Student: The target is the flagellar export chaperone FliS: MKNPHLKYQQQTVMNASPMKIVVKLYDLAIQASWREDDKRLREILSTLIKGLNFDYEISGQLFSLYQYCQELSRKGEYQEIRELLEPLRDAWEQAANTHPVAVGQ

The starting design is an 83-residue minibinder: PPPGSIEGIREYAESIARMRVEASDVVDNSDDEEAVAAARETLRIALESFSLYNLVVDFLELGGIDEDDERELREIKRRLEAQ

Predicted complex (target, then binder):
Amino acid sequence: MKNPHLKYQQQTVMNASPMKIVVKLYDLAIQASWREDDKRLREILSTLIKGLNFDYEISGQLFSLYQYCQELSRKGEYQEIRELLEPLRDAWEQAANTHPVAVGQ
Amino acid sequence: PPPGSIEGIREYAESIARMRVEASDVVDNSDDEEAVAAARETLRIALESFSLYNLVVDFLELGGIDEDDERELREIKRRLEAQ
């Protein structure tokens, strides 16, 4: 059985898709949540926030989600962060692997 | 203040994930050109919700990443800046 979280630790950032980079950042956030590393987790969430393109309505909703996860991290609610981020991480990974629709390619 | 209830945010996040999975399935498996076009638009919107350049720059500033990933992010940055 493939374990995409472990596989992507090694070398997947390279393929120049925003979704693959986002998946790596989600994996780092999930890892920080298991280590209960609040500062690192909040820095990773800030990195995701700074990468948002607010020309799109969905980005405002992602912003609100990431801010909420930062509040959860300050409260030590790491399991709830994983429950929110893991389904999105898997969705981004599936979309990234399914086909390369970026930039009209 | 947060944008609605905690449950509402979770339901929205799960809805995004389902929409992306469903859209990808339609693009891969459907002969209906209208459905494929709508699914491609959904994928386009989610893809463009992030700026590739900003992600790369901010990820490099974040640090704490392995040397292979760092080297590759710097190469992507170099290519984007050359455009």

Where do they meet?

Tutor: The binder's first helix lies along target residues including Leu65, Tyr68 and Leu88. Its second helix ends beside the target's Asn53 loop, and the following residue, Phe50, sits among hydrophobic target side chains. The third and fourth helices cover the area around target Ile21 and Lys24. These structures, like every gain or loss we discuss, are computed estimates, not measurements.

Student: How does L62D affect recognition of the target?

Tutor: Predicted recognition suffers, so the starting design stays. Leu62, in the binder's third helix, rests against target Arg40, Glu43 and Ile44, and its backbone hydrogen-bonds to Arg40. The variant has no reliable placement. Aspartate probably gives up hydrophobic contact while bringing a negative charge near Glu43.

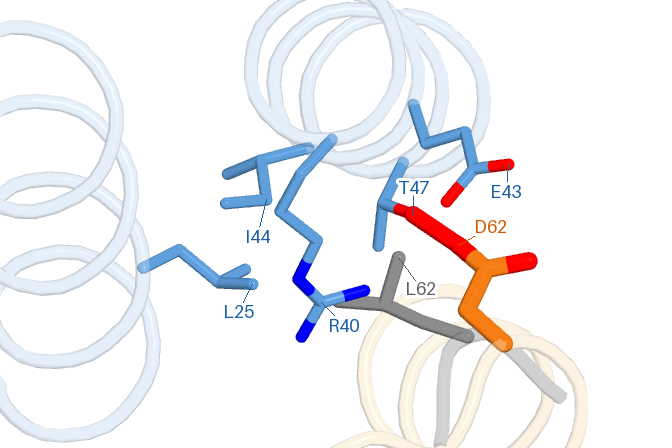
L62D is shown with the old side chain gray, the new one orange, and target residues including Arg40, Glu43 and Ile44 blue. Each close-up shows one of several predicted models, with close polar atoms joined by dashes; the description keeps to bonds found in a majority of the models.

Student: Would ordering L47N give me a better binder?

Tutor: Yes, a better one is predicted, and it becomes the best design so far. Leu47 in the second helix lies against target Met19, whereas asparagine only grazes Pro18 and Met19. A polar residue may suit this spot, but those light contacts don't explain the gain.

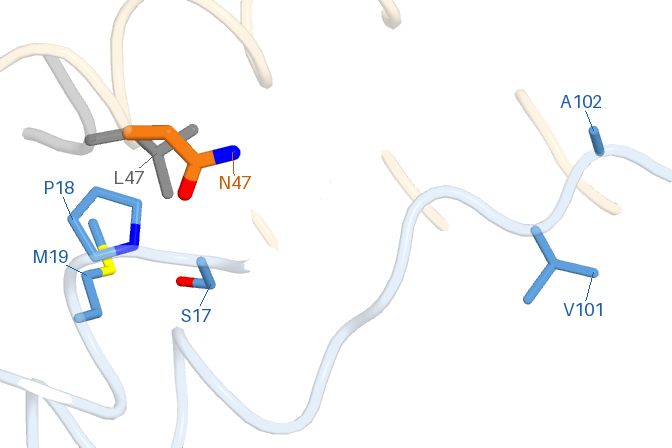
L47N is shown beside target Ser17, Pro18 and Met19.

Student: Would the E48Y variant be preferred over the best design so far?

Tutor: No, it is expected to bind far worse. Binder Glu48, near the end of the second helix, touches and hydrogen-bonds to target Tyr56, while its backbone bonds to Asn53. With tyrosine, the binder's position becomes uncertain. A bulky ring may be unable to reproduce glutamate's fit against this loop.

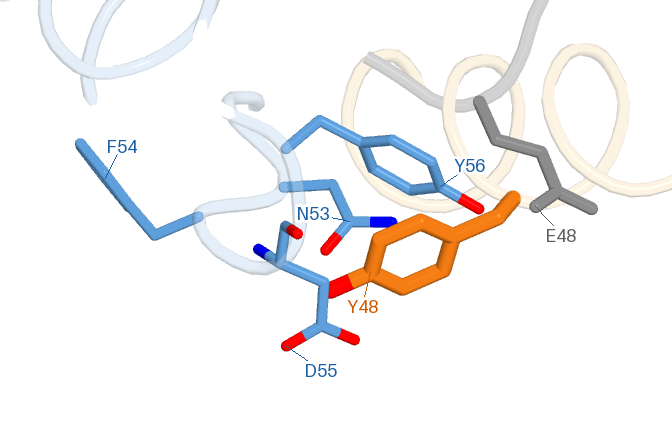
E48Y is laid onto the earlier pose, near target Asn53 and Tyr56.

Student: Give me a call on F59W: keep, cut, or indifferent?

Tutor: Cut; modelled binding worsens sharply. Phe59 in the third helix nestles among target Ile21, Lys24, Leu25 and Leu28. Tryptophan yields no dependable complex, which suggests that its larger ring system overfills a space suited to phenylalanine.

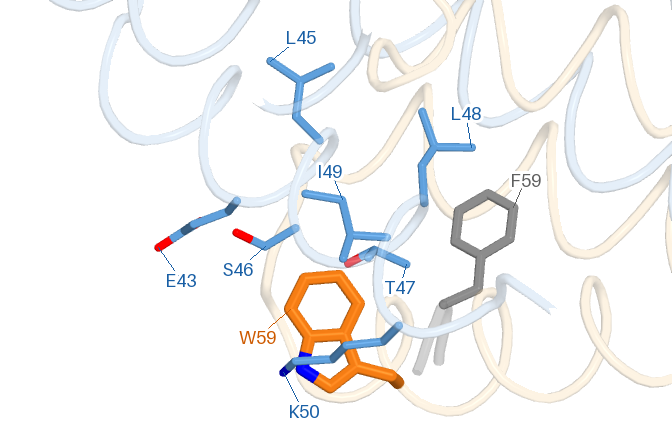
F59W is laid onto the earlier pose, near target Glu43, Thr47 and Lys50.

Student: Does L55F leave binding unchanged?

Tutor: No, predicted binding drops a long way. Leu55, also in the third helix, meets target Pro18, Ile21, Val22 and Gly51. The variant finds no convincing position. Phenylalanine is hydrophobic too, so the likely problem is its size or shape.

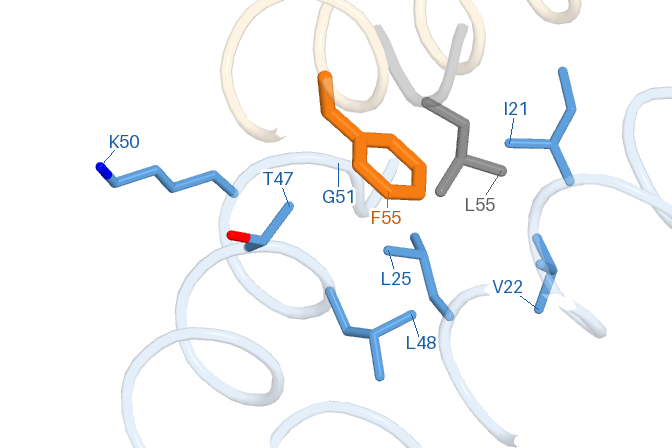
L55F is shown with target Ile21, Val22, Leu25 and Gly51.

Student: Could you help me understand what S24L does to recognition?

Tutor: Computed recognition suffers greatly. Ser24 in the first helix only brushes target Thr98, and with leucine the binder cannot be placed reliably. Crowding is possible, though so slight a contact explains little.

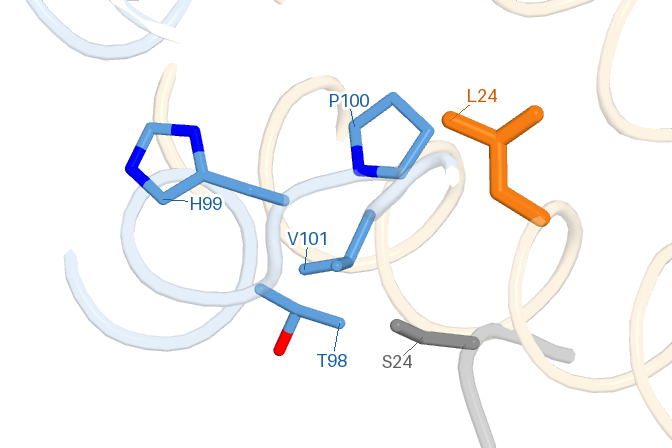
S24L is overlaid on the earlier pose, near target Thr98, His99 and Val101.

Student: Would ordering S24A, V27L and S49A together give me a better binder?

Tutor: No, a far worse one is predicted. In the first helix, Ser24 and Val27 skim target Thr98 and Val101 respectively. Ser49, ending the second helix, uses its backbone to hydrogen-bond with target Asn53 and Ser59. No trustworthy arrangement emerges, and this variant alone cannot apportion blame.

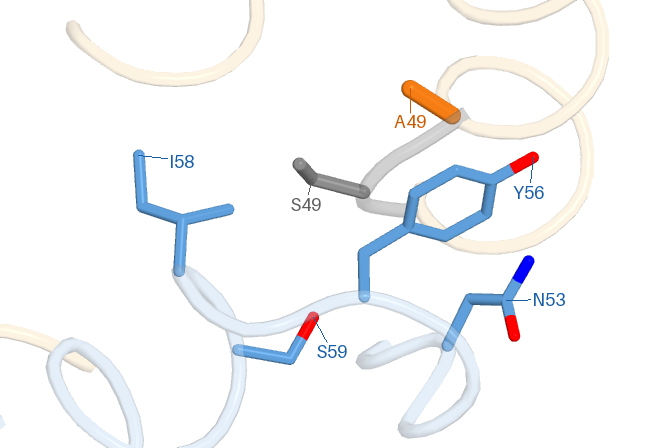
S49A, from the combined variant, is overlaid on the earlier pose near target Asn53, Tyr56 and Ser59.

Student: Would E48M be preferred for engaging the target?

Tutor: No, the best design so far is modelled to bind much better. Methionine is about as long as binder Glu48 but is a poor hydrogen-bond partner for target Tyr56, and the complex becomes ill-defined. Together with the tyrosine result, this suggests that the carboxylate matters.

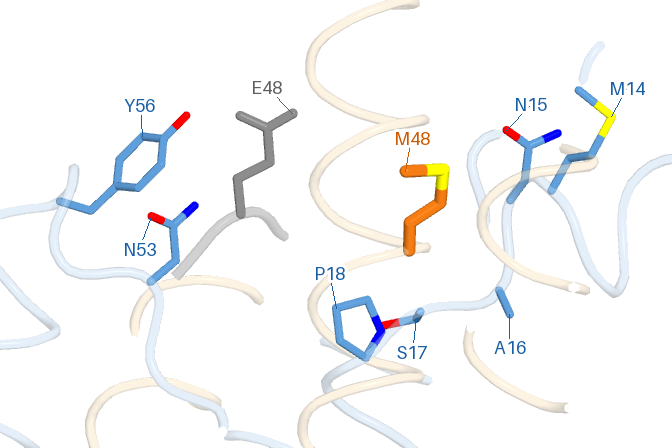
E48M is laid onto the earlier pose, with target Pro18, Asn53 and Tyr56.

Student: What about S49A alone: keep, cut, or indifferent?

Tutor: Cut; predicted binding is far worse. The placement is again unreliable, so this mutation could account for the combined variant's loss. Binder Ser49 bonds to target Asn53 and Ser59 through backbone atoms that alanine also has, so perhaps its hydroxyl helps hold that backbone in shape.

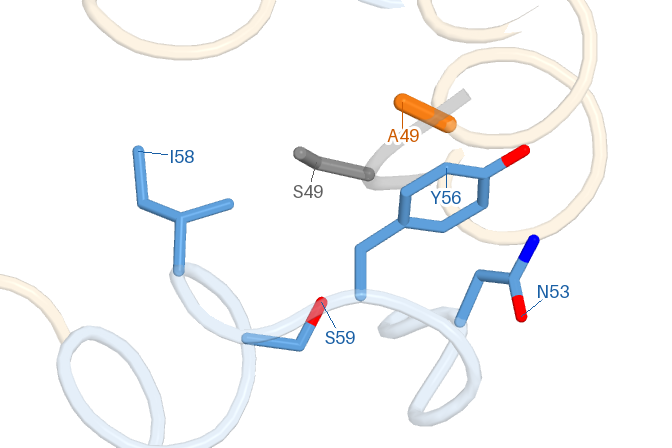
S49A alone is laid onto the earlier pose, near target Asn53, Ile58 and Ser59.

Student: Is binding unchanged with L52Y?

Tutor: No, computed binding falls steeply. Leu52, at the start of the third helix, leans on target Pro18. Tyrosine leaves the binding geometry unresolved, possibly because its long ring and hydroxyl fit poorly where a compact nonpolar group sits.

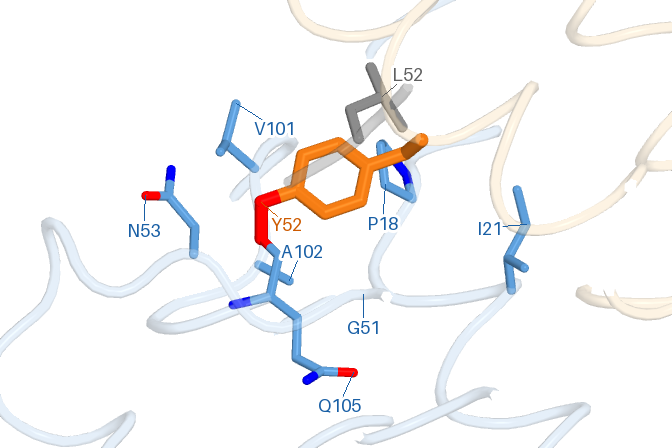
L52Y is shown with target Pro18, Ile21, Gly51 and Asn53.

Student: I wonder what I6P does to recognition.

Tutor: Predicted recognition improves greatly, and I6P joins L47N in the best design so far. Both isoleucine and proline touch target Tyr68. Elsewhere, binder Arg10 gains a salt bridge to target Glu80, and binder Ala13 and Ile16 gain contacts with Leu65 and Leu88 respectively. Proline often suits a helix's first turn, and here it may steady the first helix against the target.

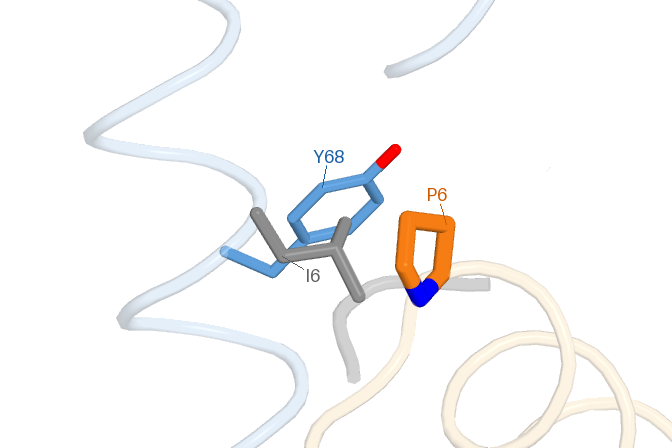
I6P is shown beside target Tyr68, with the old binder laid onto the new pose.

Student: Would ordering L55I improve on what I have now?

Tutor: No, expect a much worse binder. Isoleucine keeps binder Leu55's contacts with target Ile21 and Gly51 and adds Leu25, but loses Pro18 and Val22. It branches closer to the backbone, so, as with phenylalanine, shape seems to matter beyond hydrophobicity.

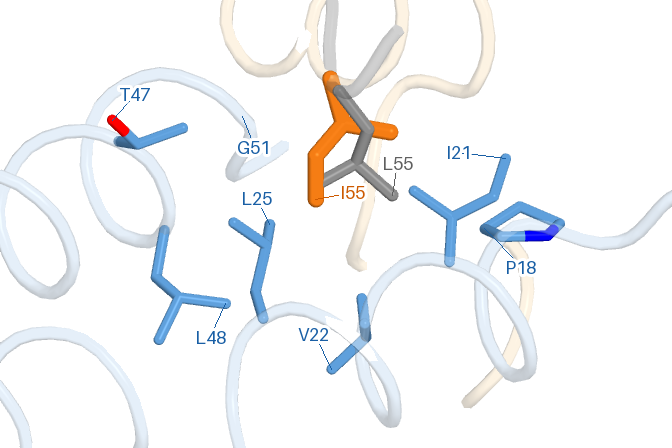
L55I is shown among target Pro18, Ile21, Val22, Leu25 and Gly51.

Student: Would the P6V variant be preferred over the best design so far?

Tutor: No, the proline version is predicted to bind far better. Valine loses the steady contact with target Tyr68. Binder Arg10, Ile16 and Asp25 also lose their links to target Glu83, Leu62 and Gln94 respectively. Since isoleucine and valine both trail proline, its backbone constraint is a plausible advantage.

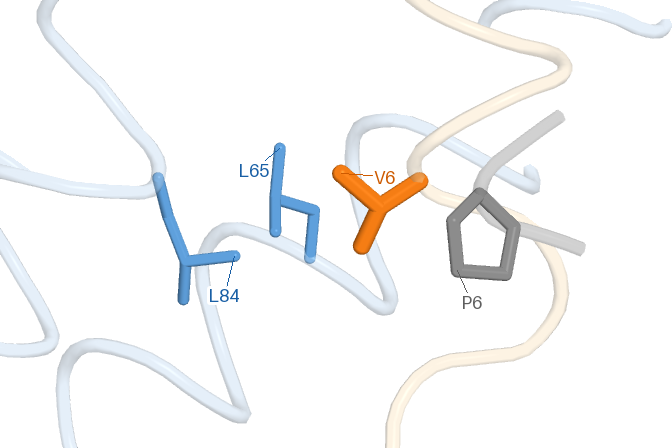
P6V is shown with target Leu65 and Leu84, with the old binder laid onto the new pose.

Student: Your call on D58Q: keep, cut, or indifferent?

Tutor: Cut; modelled binding worsens. Either residue at this third-helix position touches target Lys50, and binder Val27 picks up a contact with target His99. The contacts don't explain the loss, though removing a negative charge beside lysine may weaken attraction.

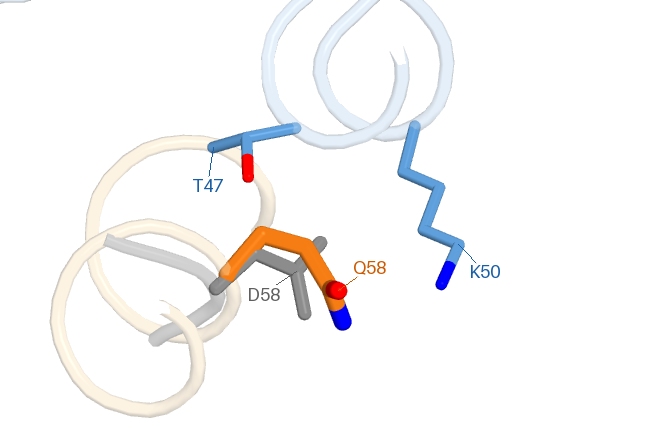
D58Q is shown beside target Thr47 and Lys50.

Student: Do R10F, R20P and R79M together leave binding unchanged?

Tutor: No, predicted binding goes down. In the first helix, Phe10 touches target Glu80 and Leu84 but lacks arginine's salt bridges to Glu80 and Glu83. Pro20 keeps contact with target Trp92 and adds Ala91, while position 79 in the fourth helix has no lasting contact either way. Among other shifts, binder Phe50 gains target Trp92 and binder Pro6 loses Tyr68. Lost charge pairing or a mid-helix proline could be responsible, but neither is isolated.

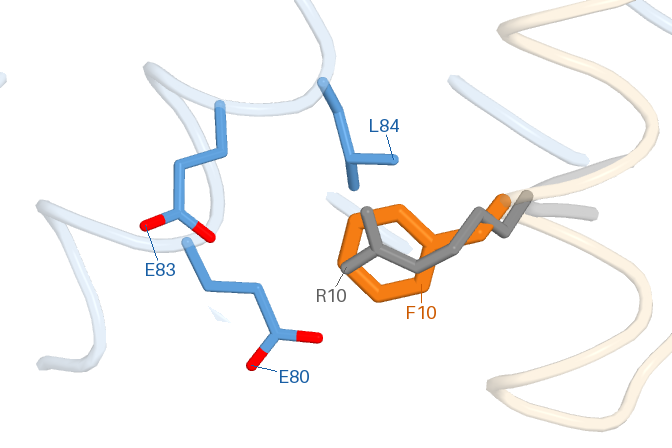
R10F is shown with target Glu80, Glu83 and Leu84.

Student: How does S49Q affect recognition?

Tutor: It suffers badly in the prediction. Glutamine loses binder Ser49's hydrogen bonds to target Asn53 and Ser59, and the binder shifts. Salt bridges form to target Lys24 and Lys50, but binder Pro6 and Ile9 come away from Tyr68. With alanine also disfavored, this turn may need both small size and a hydroxyl.

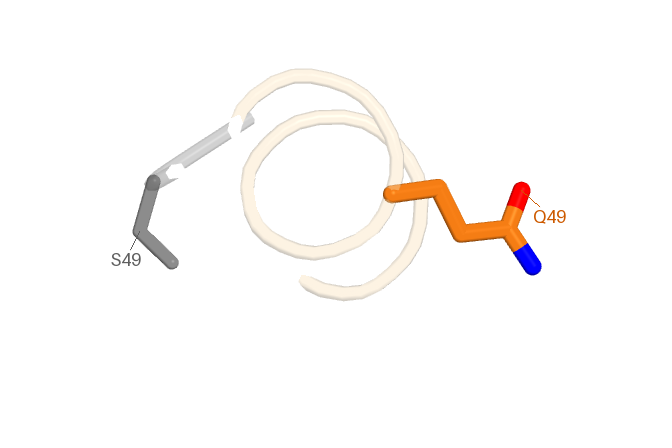
S49Q is shown with the old binder laid onto the new pose and no target residue near enough to draw.

Student: Would ordering Y12I, R20L and D28E together give me a better binder?

Tutor: Yes, a better one is predicted, and these first-helix mutations are all kept. Ile12 retains tyrosine's contact with target Gln61. Leu20 reaches target Ala91 and Ala95 as well as the Trp92 that arginine touches. Glu28 rests on and hydrogen-bonds to target Thr98, which the shorter aspartate hardly reaches. Nearby packing also rearranges, with both gains and losses. Hydrophobic fit and longer reach may each help, but no single mutation can take the credit.

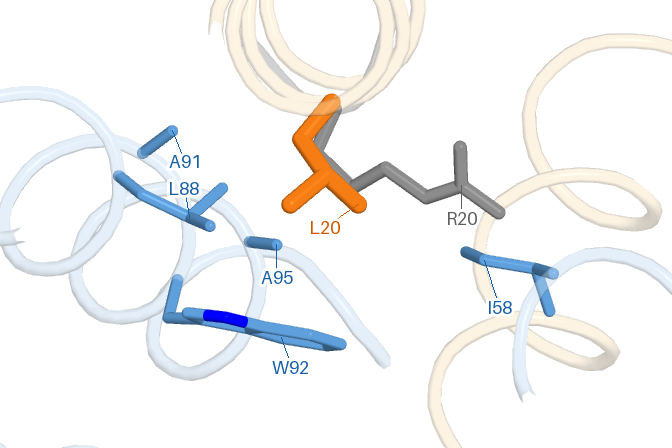
R20L is shown with target Leu88, Ala91, Trp92 and Ala95.

Student: Which design is best overall?

Tutor: The one carrying I6P, Y12I, R20L, D28E and L47N, which is predicted to bind far better than the start, with a well-defined interface. Its sequence is: PPPGSPEGIREIAESIARMLVEASDVVENSDDEEAVAAARETLRIANESFSLYNLVVDFLELGGIDEDDERELREIKRRLEAQ

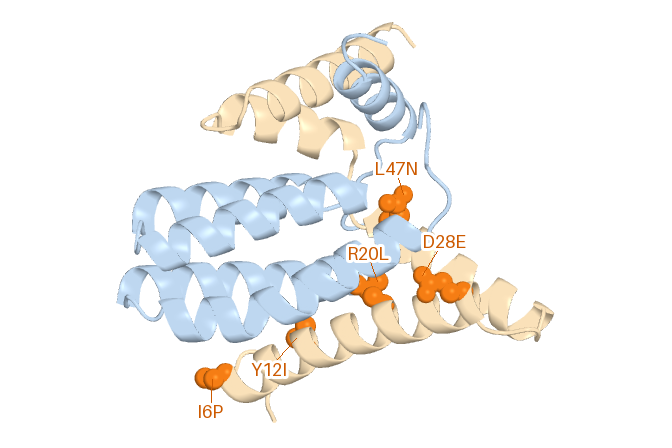
The whole final complex shows the target in pale blue, the binder in pale orange, and side chains that differ from the start as orange spheres.

Student: What does this target want from a binder?

Tutor: The predictions favor a closely fitted hydrophobic center. Binder Phe50, never varied here, sits among target Val22, Leu48, Leu62, Tyr66 and Trp92. On the binder's third helix, leucines at 52, 55 and 62 and phenylalanine at 59 are preferred to the replacements tried.

At the target's Asn53 loop, they favor binder Glu48 for its bond to Tyr56, and Ser49 where the backbones pair. Binder Asp58 is preferred beside target Lys50, as is binder Asn47, which in the final model hydrogen-bonds to the backbone of target Met19.

Along the first helix, they favor Pro6 against target Tyr68 and, as a group, Ile12, Leu20 and Glu28. They disfavor larger aromatic rings at binder positions 52, 55 and 59, isoleucine at 55, leucine at 24, aspartate at 62, and giving up Glu48 or Ser49.